Researcher: The target is a bacterial DUF2442 domain-containing protein, with this sequence: MLHVTFASHLGGHRLHLCFNDGTAGDIDLATNLDGPIFEPLRNVEYFANFDLSGPTLEWPNGADFAPEYLRDLVLDSASVTHADG

The starting antibody Fv is: VH: EVQLQQSGPELVKPGASVKISCKASGYTFTRYNMNWVKQSHGKSLEWIGDIYPGVGVTSYNQKFKARATLTVDKSSSTAYMELRSLTSEDSAVYYCVKALRPSSPRRGLDVWGTGTTVTVSS VL: DIVMTQSPASLAVSLGQRATISCRASKSLKRFERNVLHWYQQKPGQPPKLLIYLASNLKSGVPVRFSGSGSGTDFTLNIHPVEEEDVATYYCQHSLELPLTFGSGTKLEIK

Here is the predicted structure of the unmutated complex.
Amino acid sequence: MLHVTFASHLGGHRLHLCFNDGTAGDIDLATNLDGPIFEPLRNVEYFANFDLSGPTLEWPNGADFAPEYLRDLVLDSASVTHADG
Amino acid sequence: EVQLQQSGPELVKPGASVKISCKASGYTFTRYNMNWVKQSHGKSLEWIGDIYPGVGVTSYNQKFKARATLTVDKSSSTAYMELRSLTSEDSAVYYCVKALRPSSPRRGLDVWGTGTTVTVSS
Amino acid sequence: DIVMTQSPASLAVSLGQRATISCRASKSLKRFERNVLHWYQQKPGQPPKLLIYLASNLKSGVPVRFSGSGSGTDFTLNIHPVEEEDVATYYCQHSLELPLTFGSGTKLEIK
Repeated sequence: MLHVTFASHLGGHRLHLCFNDGTAGDIDLATNLDGPIFEPLRNVEYFANFDLSGPTLEWPNGADFAPEYLRDLVLDSASVTHADG
Repeated sequence: EVQLQQSGPELVKPGASVKISCKASGYTFTRYNMNWVKQSHGKSLEWIGDIYPGVGVTSYNQKFKARATLTVDKSSSTAYMELRSLTSEDSAVYYCVKALRPSSPRRGLDVWGTGTTVTVSS
Repeated sequence: DIVMTQSPASLAVSLGQRATISCRASKSLKRFERNVLHWYQQKPGQPPKLLIYLASNLKSGVPVRFSGSGSGTDFTLNIHPVEEEDVATYYCQHSLELPLTFGSGTKLEIK
């Protein structure tokens, strides 16, 4: 079962995440907070107060993300490159 | 030791409001949801709502949302519940309850307050 | 709202025997690998006390004669052996989604 093993708040809505499958990387959740349950997470102080005693991130109102969703965001971020030319 | 000391019993008339206090000690007040629960005559328990004191974000049971207001005073580590437009159906014991885990509603209701009996009589 | 159905409503058990209390939820309480269900004990004239969280984890200081089991929609609280101090009403409660809801309680008495 995939789960988040480590999470660190990097400021704003950015997190560093590690998973039990060895995946790791940074994500920015600013554009992934749509819907009523995620609205309080727009407040950065509230966002920073997540809990990771279970298999994924959880916030005081019960908002959470599937571990697979978070890993996909990490992998998508890692594949983004800027054009040099 | 965690303690939640609630205000004393209330005898009120129908249509009135009541505001119950819950003084917390022995833990970091701002990091744990404070819940409110109603118990009618030793019957089933009903969750009214909660508040995350660090930011003041609330959630309410829709049954109570129009009449209940949850607030906190961080400087005194005190939570409040106001219930308006009281009827005889509101006669009950009301509890404040500290969540078990910081920043999470999903681990149970850890420490319960002393309880406040509200009696609504005509 | 998730409906929590407890059975039986009351139970009389001889000292030293096993008490079994059931709780059924109207939808699965399983989220990611955890069953988000809790058990409380309420003795007469006292506030409820958390006994078990996440279906099977004993709260610190709770005797091992209390145990919780089950998954999904069906959960059980067992007390074995039953002692005099266990006379109380027991409630299940879920924290899967809002609103949090409780079962109607099971009153345990000594035969």

Modeller: All structures and outcomes here are computed predictions, not laboratory measurements.

Researcher: The first step combines H:R107L and L:F32N, numbering each chain sequentially, with H: for heavy, L: for light and no prefix for the target. H:R107 forms salt bridges with D51 and E58 and hydrogen-bonds to S53, while L:F32 rests against P55, T56, D64, A66 and P67. What happens?

Modeller: The variant ranks worse, so the starting design remains the current lead. It cannot be placed reliably on the target. Losing a broad aromatic contact may matter, but the two mutations cannot be separated.

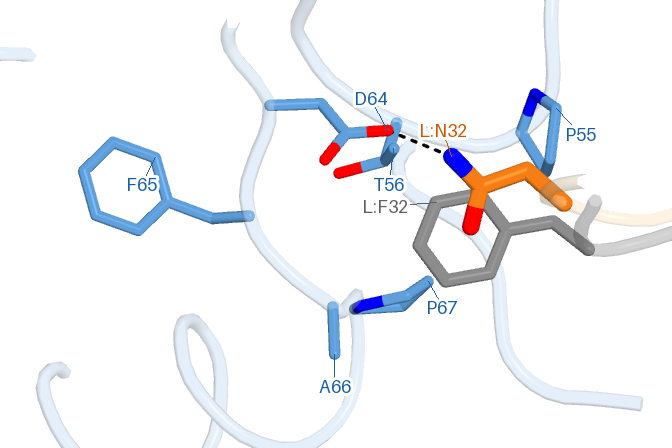
L:F32N near P55, D64 and P67, with the old side chain gray, the new one orange and target residues blue. Each close-up shows one of several predicted models, with close polar atoms joined by dashes; the text goes by what most predictions agree on, which may be fewer bonds.

Researcher: What about H:L100H with H:S104T, both in CDR-H3? H:L100 has no consistent target contact, and H:S104 touches D51 and hydrogen-bonds to E58.

Modeller: This ranks better and becomes the current lead. The histidine has no consistent contact either, and threonine keeps serine's interactions. H:P105 now reaches N61, and L:F32 reaches F65. Either mutation might help settle the loop's shape.

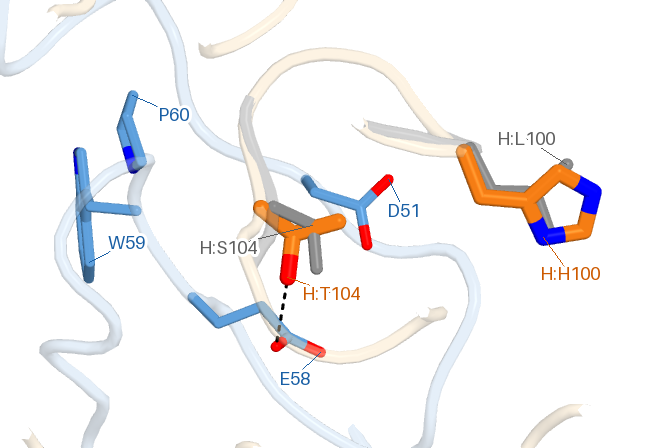
H:S104T and H:L100H, shown with target residues D51 and E58.

Researcher: In CDR-H2, H:Y52 lies against Y46, N49 and P60, and H:V57 against P40 and Y46. How do H:Y52W and H:V57F fare together?

Modeller: They rank far lower, with no dependable binding geometry. Both add bulk beside Y46, so crowding is plausible, though either could be responsible.

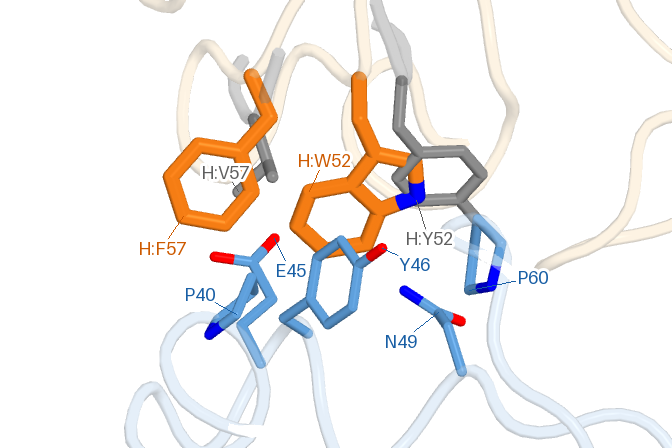
H:Y52W and H:V57F beside P40, Y46, N49 and P60 of the target.

Researcher: H:S103 hydrogen-bonds to the N49 backbone and contacts P60. What does H:S103T do alone?

Modeller: It is predicted to diminish binding greatly. Threonine touches N49 but loses the backbone bond and the P60 contact. H:Y52 gains a hydrogen bond to N49, while H:R107 loses its salt bridge to D51. The extra methyl probably keeps the hydroxyl from sitting where serine's does.

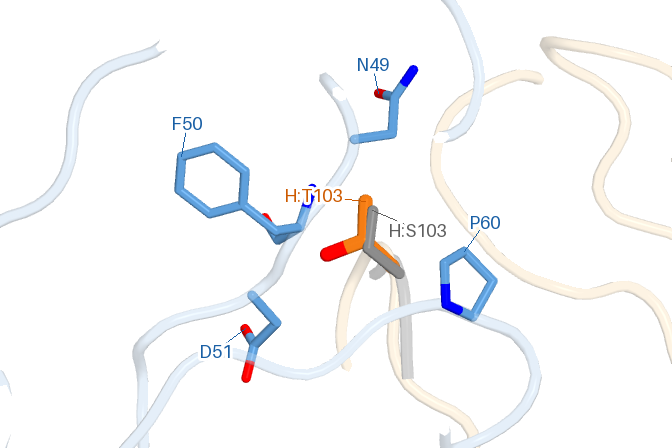
H:S103T with target residues N49, F50 and P60.

Researcher: Take H:Y52D with L:F32L. These replace the ring against Y46, N49 and P60, and the CDR-L1 ring against P55, T56 and D64 through P67.

Modeller: That is a far poorer predicted binder, and its placement is uncertain. Both patches lose a flat packing surface, and aspartate adds a charge that may be costly to bury.

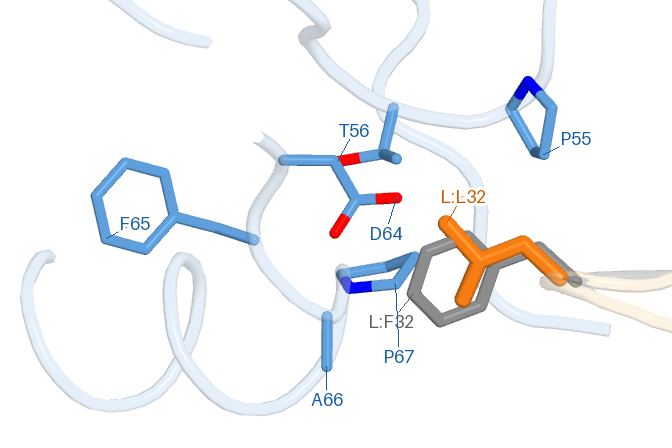
L:F32L near the target's P55, F65 and P67, with the variant superimposed on the earlier design's pose.

Researcher: Suppose H:V57L accompanies H:S103T, changing the valine beside P40 and Y46 and the serine that meets N49 and P60.

Modeller: The pair ranks far worse and gives no trustworthy contacts. H:S103T is damaging alone and could account for this, so it says little about the leucine.

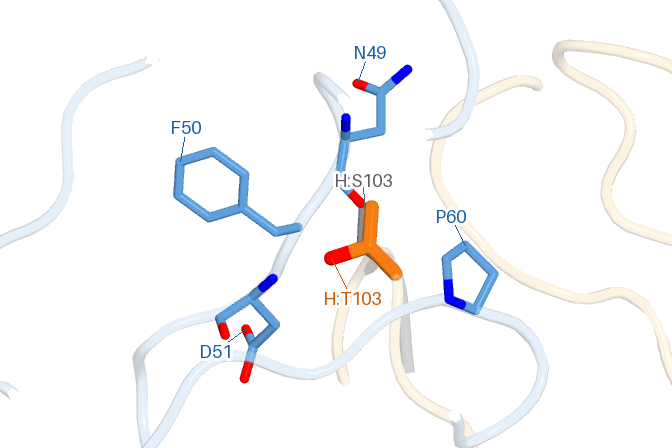
H:S103T alongside N49, D51 and P60 on the target.

Researcher: H:P105 sits against P60, N61 and G62, and L:E33 touches M1. What comes of H:P105V plus L:E33V?

Modeller: The design ranks much lower, with no clear bound arrangement. Proline's constrained backbone may shape CDR-H3 for this surface, although the light-chain mutation could contribute too.

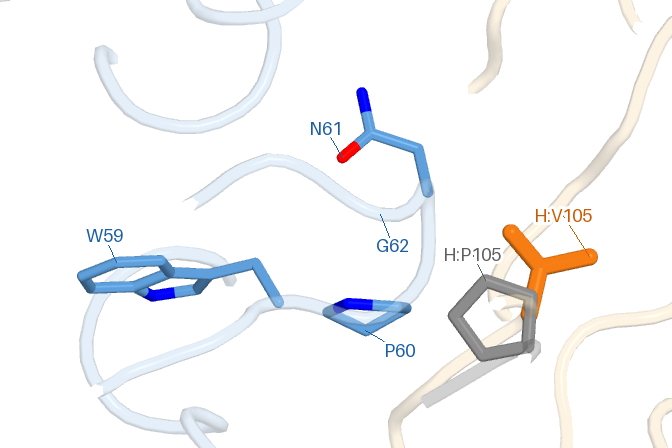
H:P105V next to target residues P60, N61 and G62.

Researcher: In CDR-H1, H:N33 contacts P60 and hydrogen-bonds to its backbone. How about H:N33Y?

Modeller: On its own, it makes a much poorer predicted binder. The new contacts are uncertain, but tyrosine is probably too long to reproduce asparagine's close backbone bond.

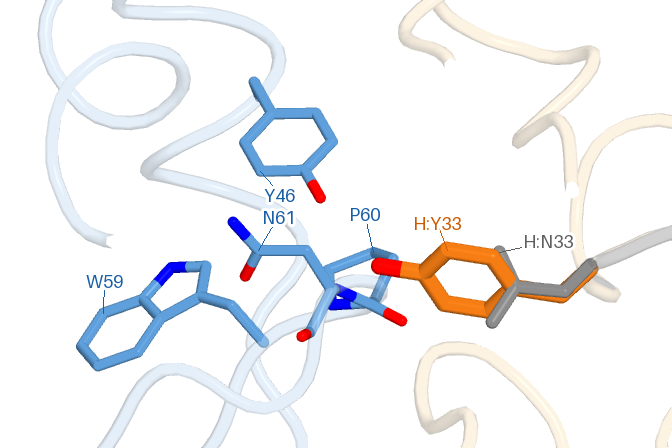
H:N33Y near the target's W59, P60 and N61, with the variant overlaid on the earlier design's pose.

Researcher: The next step pairs H:P102K with H:P105F. The first proline only grazes D51, while the second covers P60 through G62.

Modeller: It ranks far worse. Lysine contacts N49 and D51 and hydrogen-bonds to the F50 backbone, phenylalanine retains N61 and G62, and H:Y52 gains a hydrogen bond to N49. However, H:S103 loses its backbone bond, H:T104 its D51 contact and H:R107 its D51 salt bridge. Replacing both prolines seems to rearrange the loop at a cost the new contacts cannot repay.

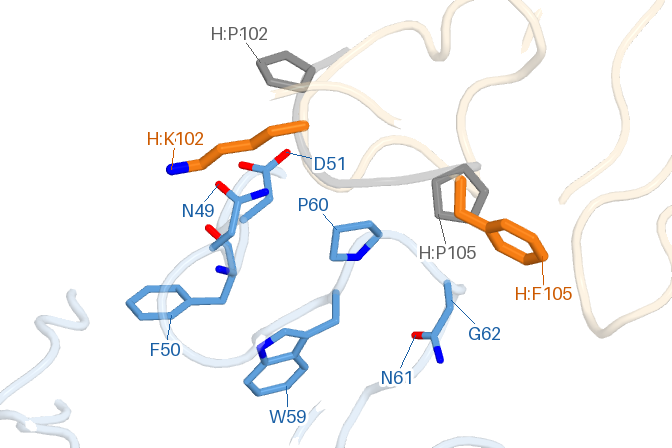
H:P102K and H:P105F with target residues N49 through D51 and W59 through G62.

Researcher: And H:R106K with H:R107N? H:R106 touches G62, hydrogen-bonds to its backbone and pairs with the charge of D64. H:R107 engages D51, E58 and S53.

Modeller: The ranking is essentially unchanged, and the current lead stays. Lysine preserves those G62 and D64 interactions, whereas asparagine merely brushes S53. H:R101 gains packing against D51 and S53, perhaps compensating. The salt bridges of H:R107 appear dispensable.

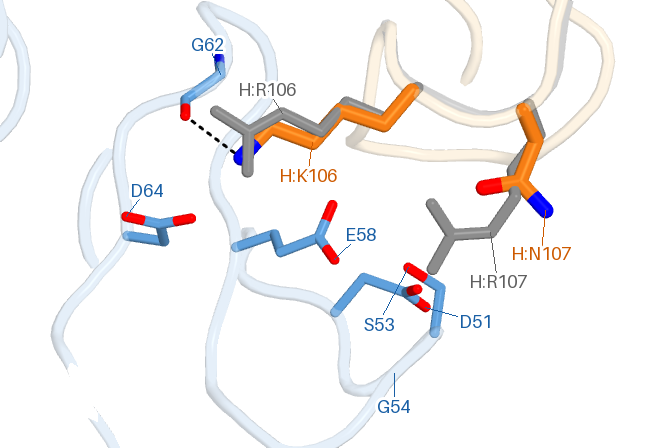
H:R106K and H:R107N among the target's D51, S53, E58, G62 and D64.

Researcher: What of H:Y52K and H:S59N? The tyrosine meets Y46, N49 and P60, and the serine hardly reaches N61.

Modeller: Together they are predicted to diminish binding sharply, and the complex is poorly defined. A flexible, charged lysine probably substitutes badly for the ring, though its effect is not isolated.

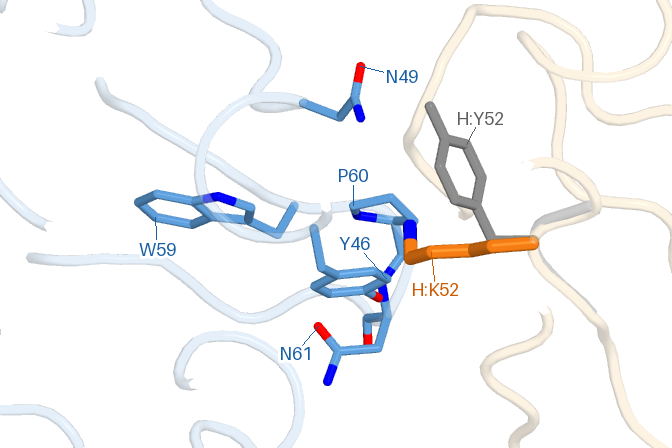
H:Y52K by target residues Y46, N49 and P60, with the variant mapped onto the earlier design's pose.

Researcher: Consider H:R107Y with L:F32W. The arginine bonds with D51, E58 and S53, and the phenylalanine spans P55, T56 and D64 through P67.

Modeller: This ranks higher, and both mutations enter the current lead. Tyrosine gives up the salt bridges but keeps a hydrogen bond to S53, which H:R101 now also touches and bonds to. Tryptophan covers the same patch except F65 and adds a hydrogen bond to D64. Its ring NH offers a donor that phenylalanine lacks, which may help, but the gain belongs to the pair.

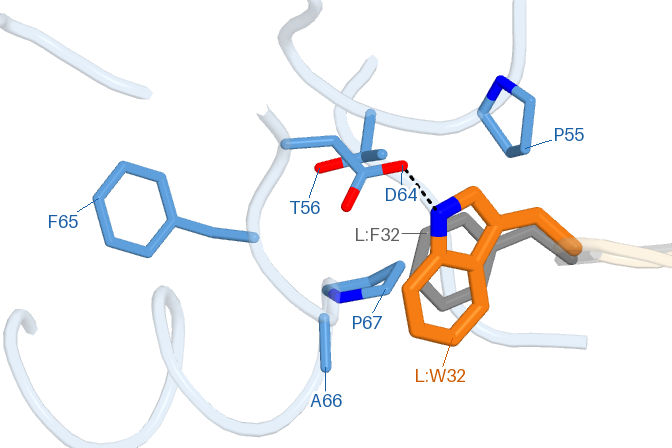
L:F32W against the target's P55, T56, D64, A66 and P67.

Researcher: H:T104 contacts D51 and hydrogen-bonds to E58, while L:R34 touches P55 and forms a salt bridge with E58. What follows from H:T104P and L:R34G?

Modeller: A far poorer predicted binder, whose position on the target is unresolved. The mutations remove two partners of E58, and either might also distort its loop.

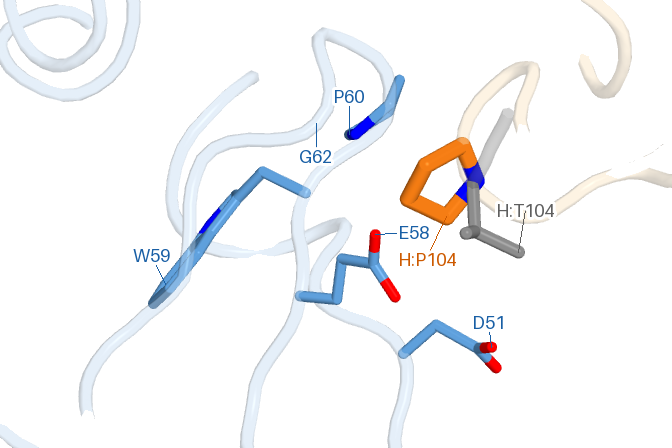
H:T104P near D51, E58 and P60 of the target.

Researcher: How does H:Y52I with L:W32Q compare? The tyrosine adjoins Y46, N49 and P60, and the tryptophan covers the patch around P55 and P67, bonding to D64.

Modeller: It ranks much worse, and no contacts can be assigned with confidence. Both aromatic rings go at once, and the replacements probably cannot cover the same surfaces.

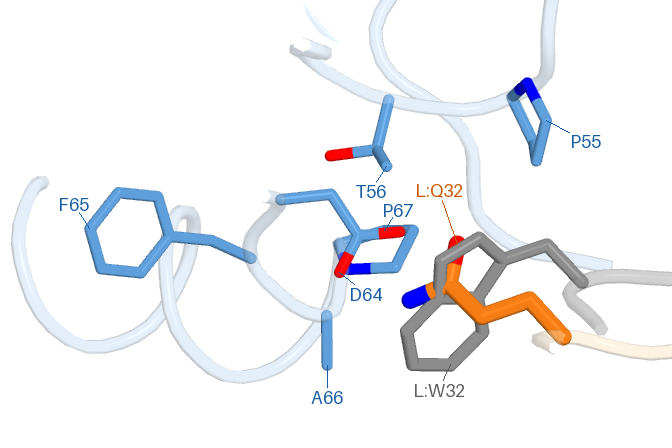
L:W32Q with target residues P55, D64 and P67.

Researcher: Now H:T104L with H:Y107R, changing the threonine at D51 and E58 and the tyrosine bonded to S53.

Modeller: The combination ranks far lower and lacks a reliable bound structure. Earlier leads accommodate that arginine, so suspicion falls on leucine, which is bulkier than threonine and has no hydroxyl for E58. That remains an inference.

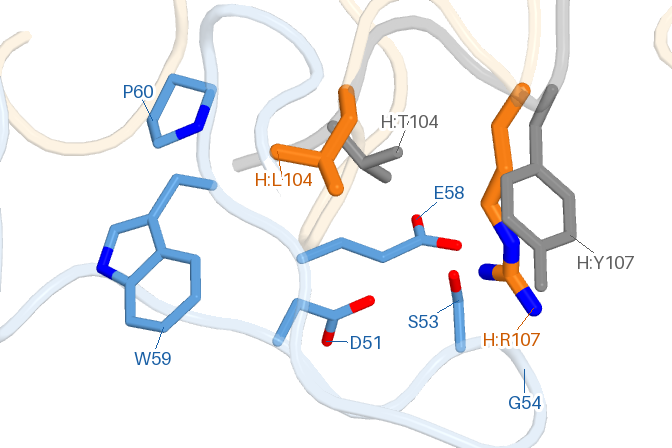
H:T104L and H:Y107R beside the target's D51, S53 and E58.

Researcher: What about H:P102E and L:W32S? The proline skims D51, and the tryptophan contacts P55, T56, D64, A66 and P67.

Modeller: They are predicted to diminish binding substantially. Glutamate still only skims D51, serine retains just P55, and H:S103 loses contact with P60. The shrunken light-chain contact is a likely cause, though an acid near D51 may also be unfavorable.

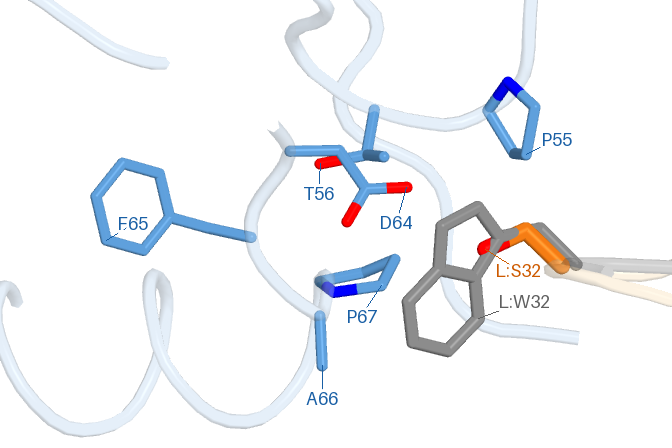
L:W32S facing target residues P55, T56, D64 and P67.

Researcher: L:R34 lies against P55 and pairs with E58. How does L:R34L fare by itself?

Modeller: It ranks worse. Leucine keeps P55 but loses the salt bridge. Elsewhere, H:R106 gains a salt bridge to E58, and hydrogen bonds form from H:Y52 to N49 and from H:Y107 to the G54 backbone. Yet H:R101 loses its bonds to D51 and S53, and H:N33 its packing against P60. The arginine's charge seems to support the wider network.

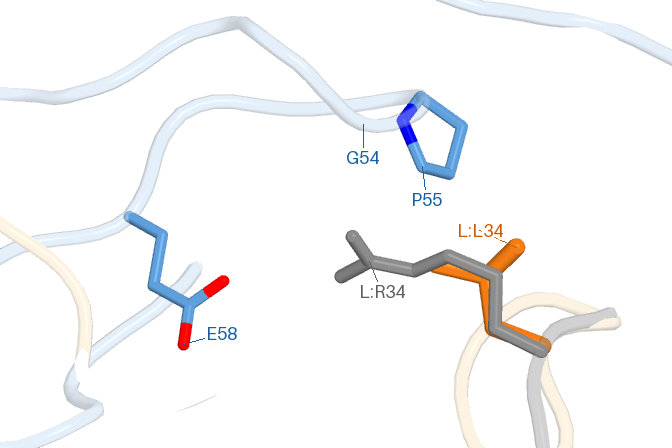
L:R34L near the target's G54, P55 and E58.

Researcher: And H:Y52F, which removes the hydroxyl from the ring against Y46, N49 and P60?

Modeller: It is a better predicted binder and becomes the current lead. Phenylalanine touches the same residues, so the contacts do not explain the gain. Possibly it avoids the cost of stripping water from a hydroxyl with no steady target partner.

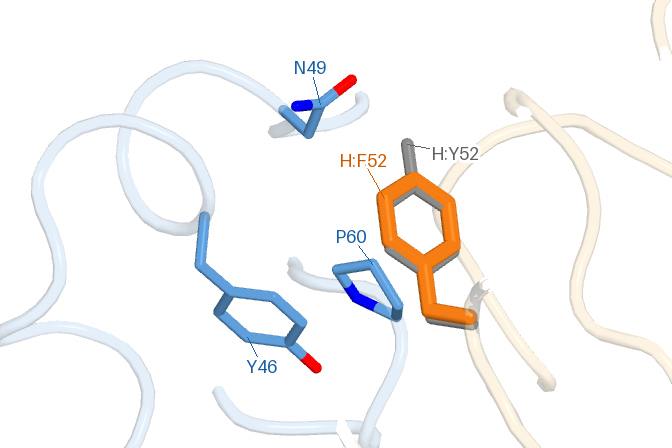
H:Y52F with target residues Y46, N49 and P60.

Researcher: Which design is best overall?

Modeller: The one carrying H:Y52F, H:L100H, H:S104T, H:R107Y and L:F32W. It ranks far better than the start, and its interface is predicted with confidence. Its sequence is: VH: EVQLQQSGPELVKPGASVKISCKASGYTFTRYNMNWVKQSHGKSLEWIGDIFPGVGVTSYNQKFKARATLTVDKSSSTAYMELRSLTSEDSAVYYCVKAHRPSTPRYGLDVWGTGTTVTVSS VL: DIVMTQSPASLAVSLGQRATISCRASKSLKRWERNVLHWYQQKPGQPPKLLIYLASNLKSGVPVRFSGSGSGTDFTLNIHPVEEEDVATYYCQHSLELPLTFGSGTKLEIK

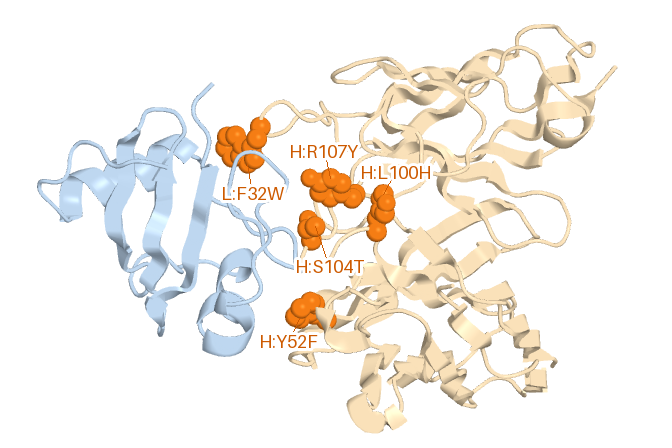
The whole final complex, with the target pale blue, the binder pale orange and side chains that differ from the start as orange spheres.

Researcher: What does this target want from a binder?

Modeller: The predictions favor aromatic rings on two patches: H:F52 against Y46, N49 and P60, with H:V55 and H:V57 nearby, and L:W32 across P55, T56, A66 and P67, bonding to D64. They favor compact polar residues for close hydrogen bonds: H:N33 and H:S103 to the target backbone, and H:T104 to E58. Proline suits H:105, along P60 through G62. Positive charges at H:R101, H:R106, L:R31 and L:R34 meet the acidic D51, E58 and D64, whereas H:107 can be neutral.

The clearest things to avoid are extra bulk at H:33 or H:103 and loss of the charge at L:34. Paired mutations also argue, less directly, against removing either aromatic ring, enlarging H:52 and H:57 together, replacing the CDR-H3 prolines or giving up the hydroxyl at H:104.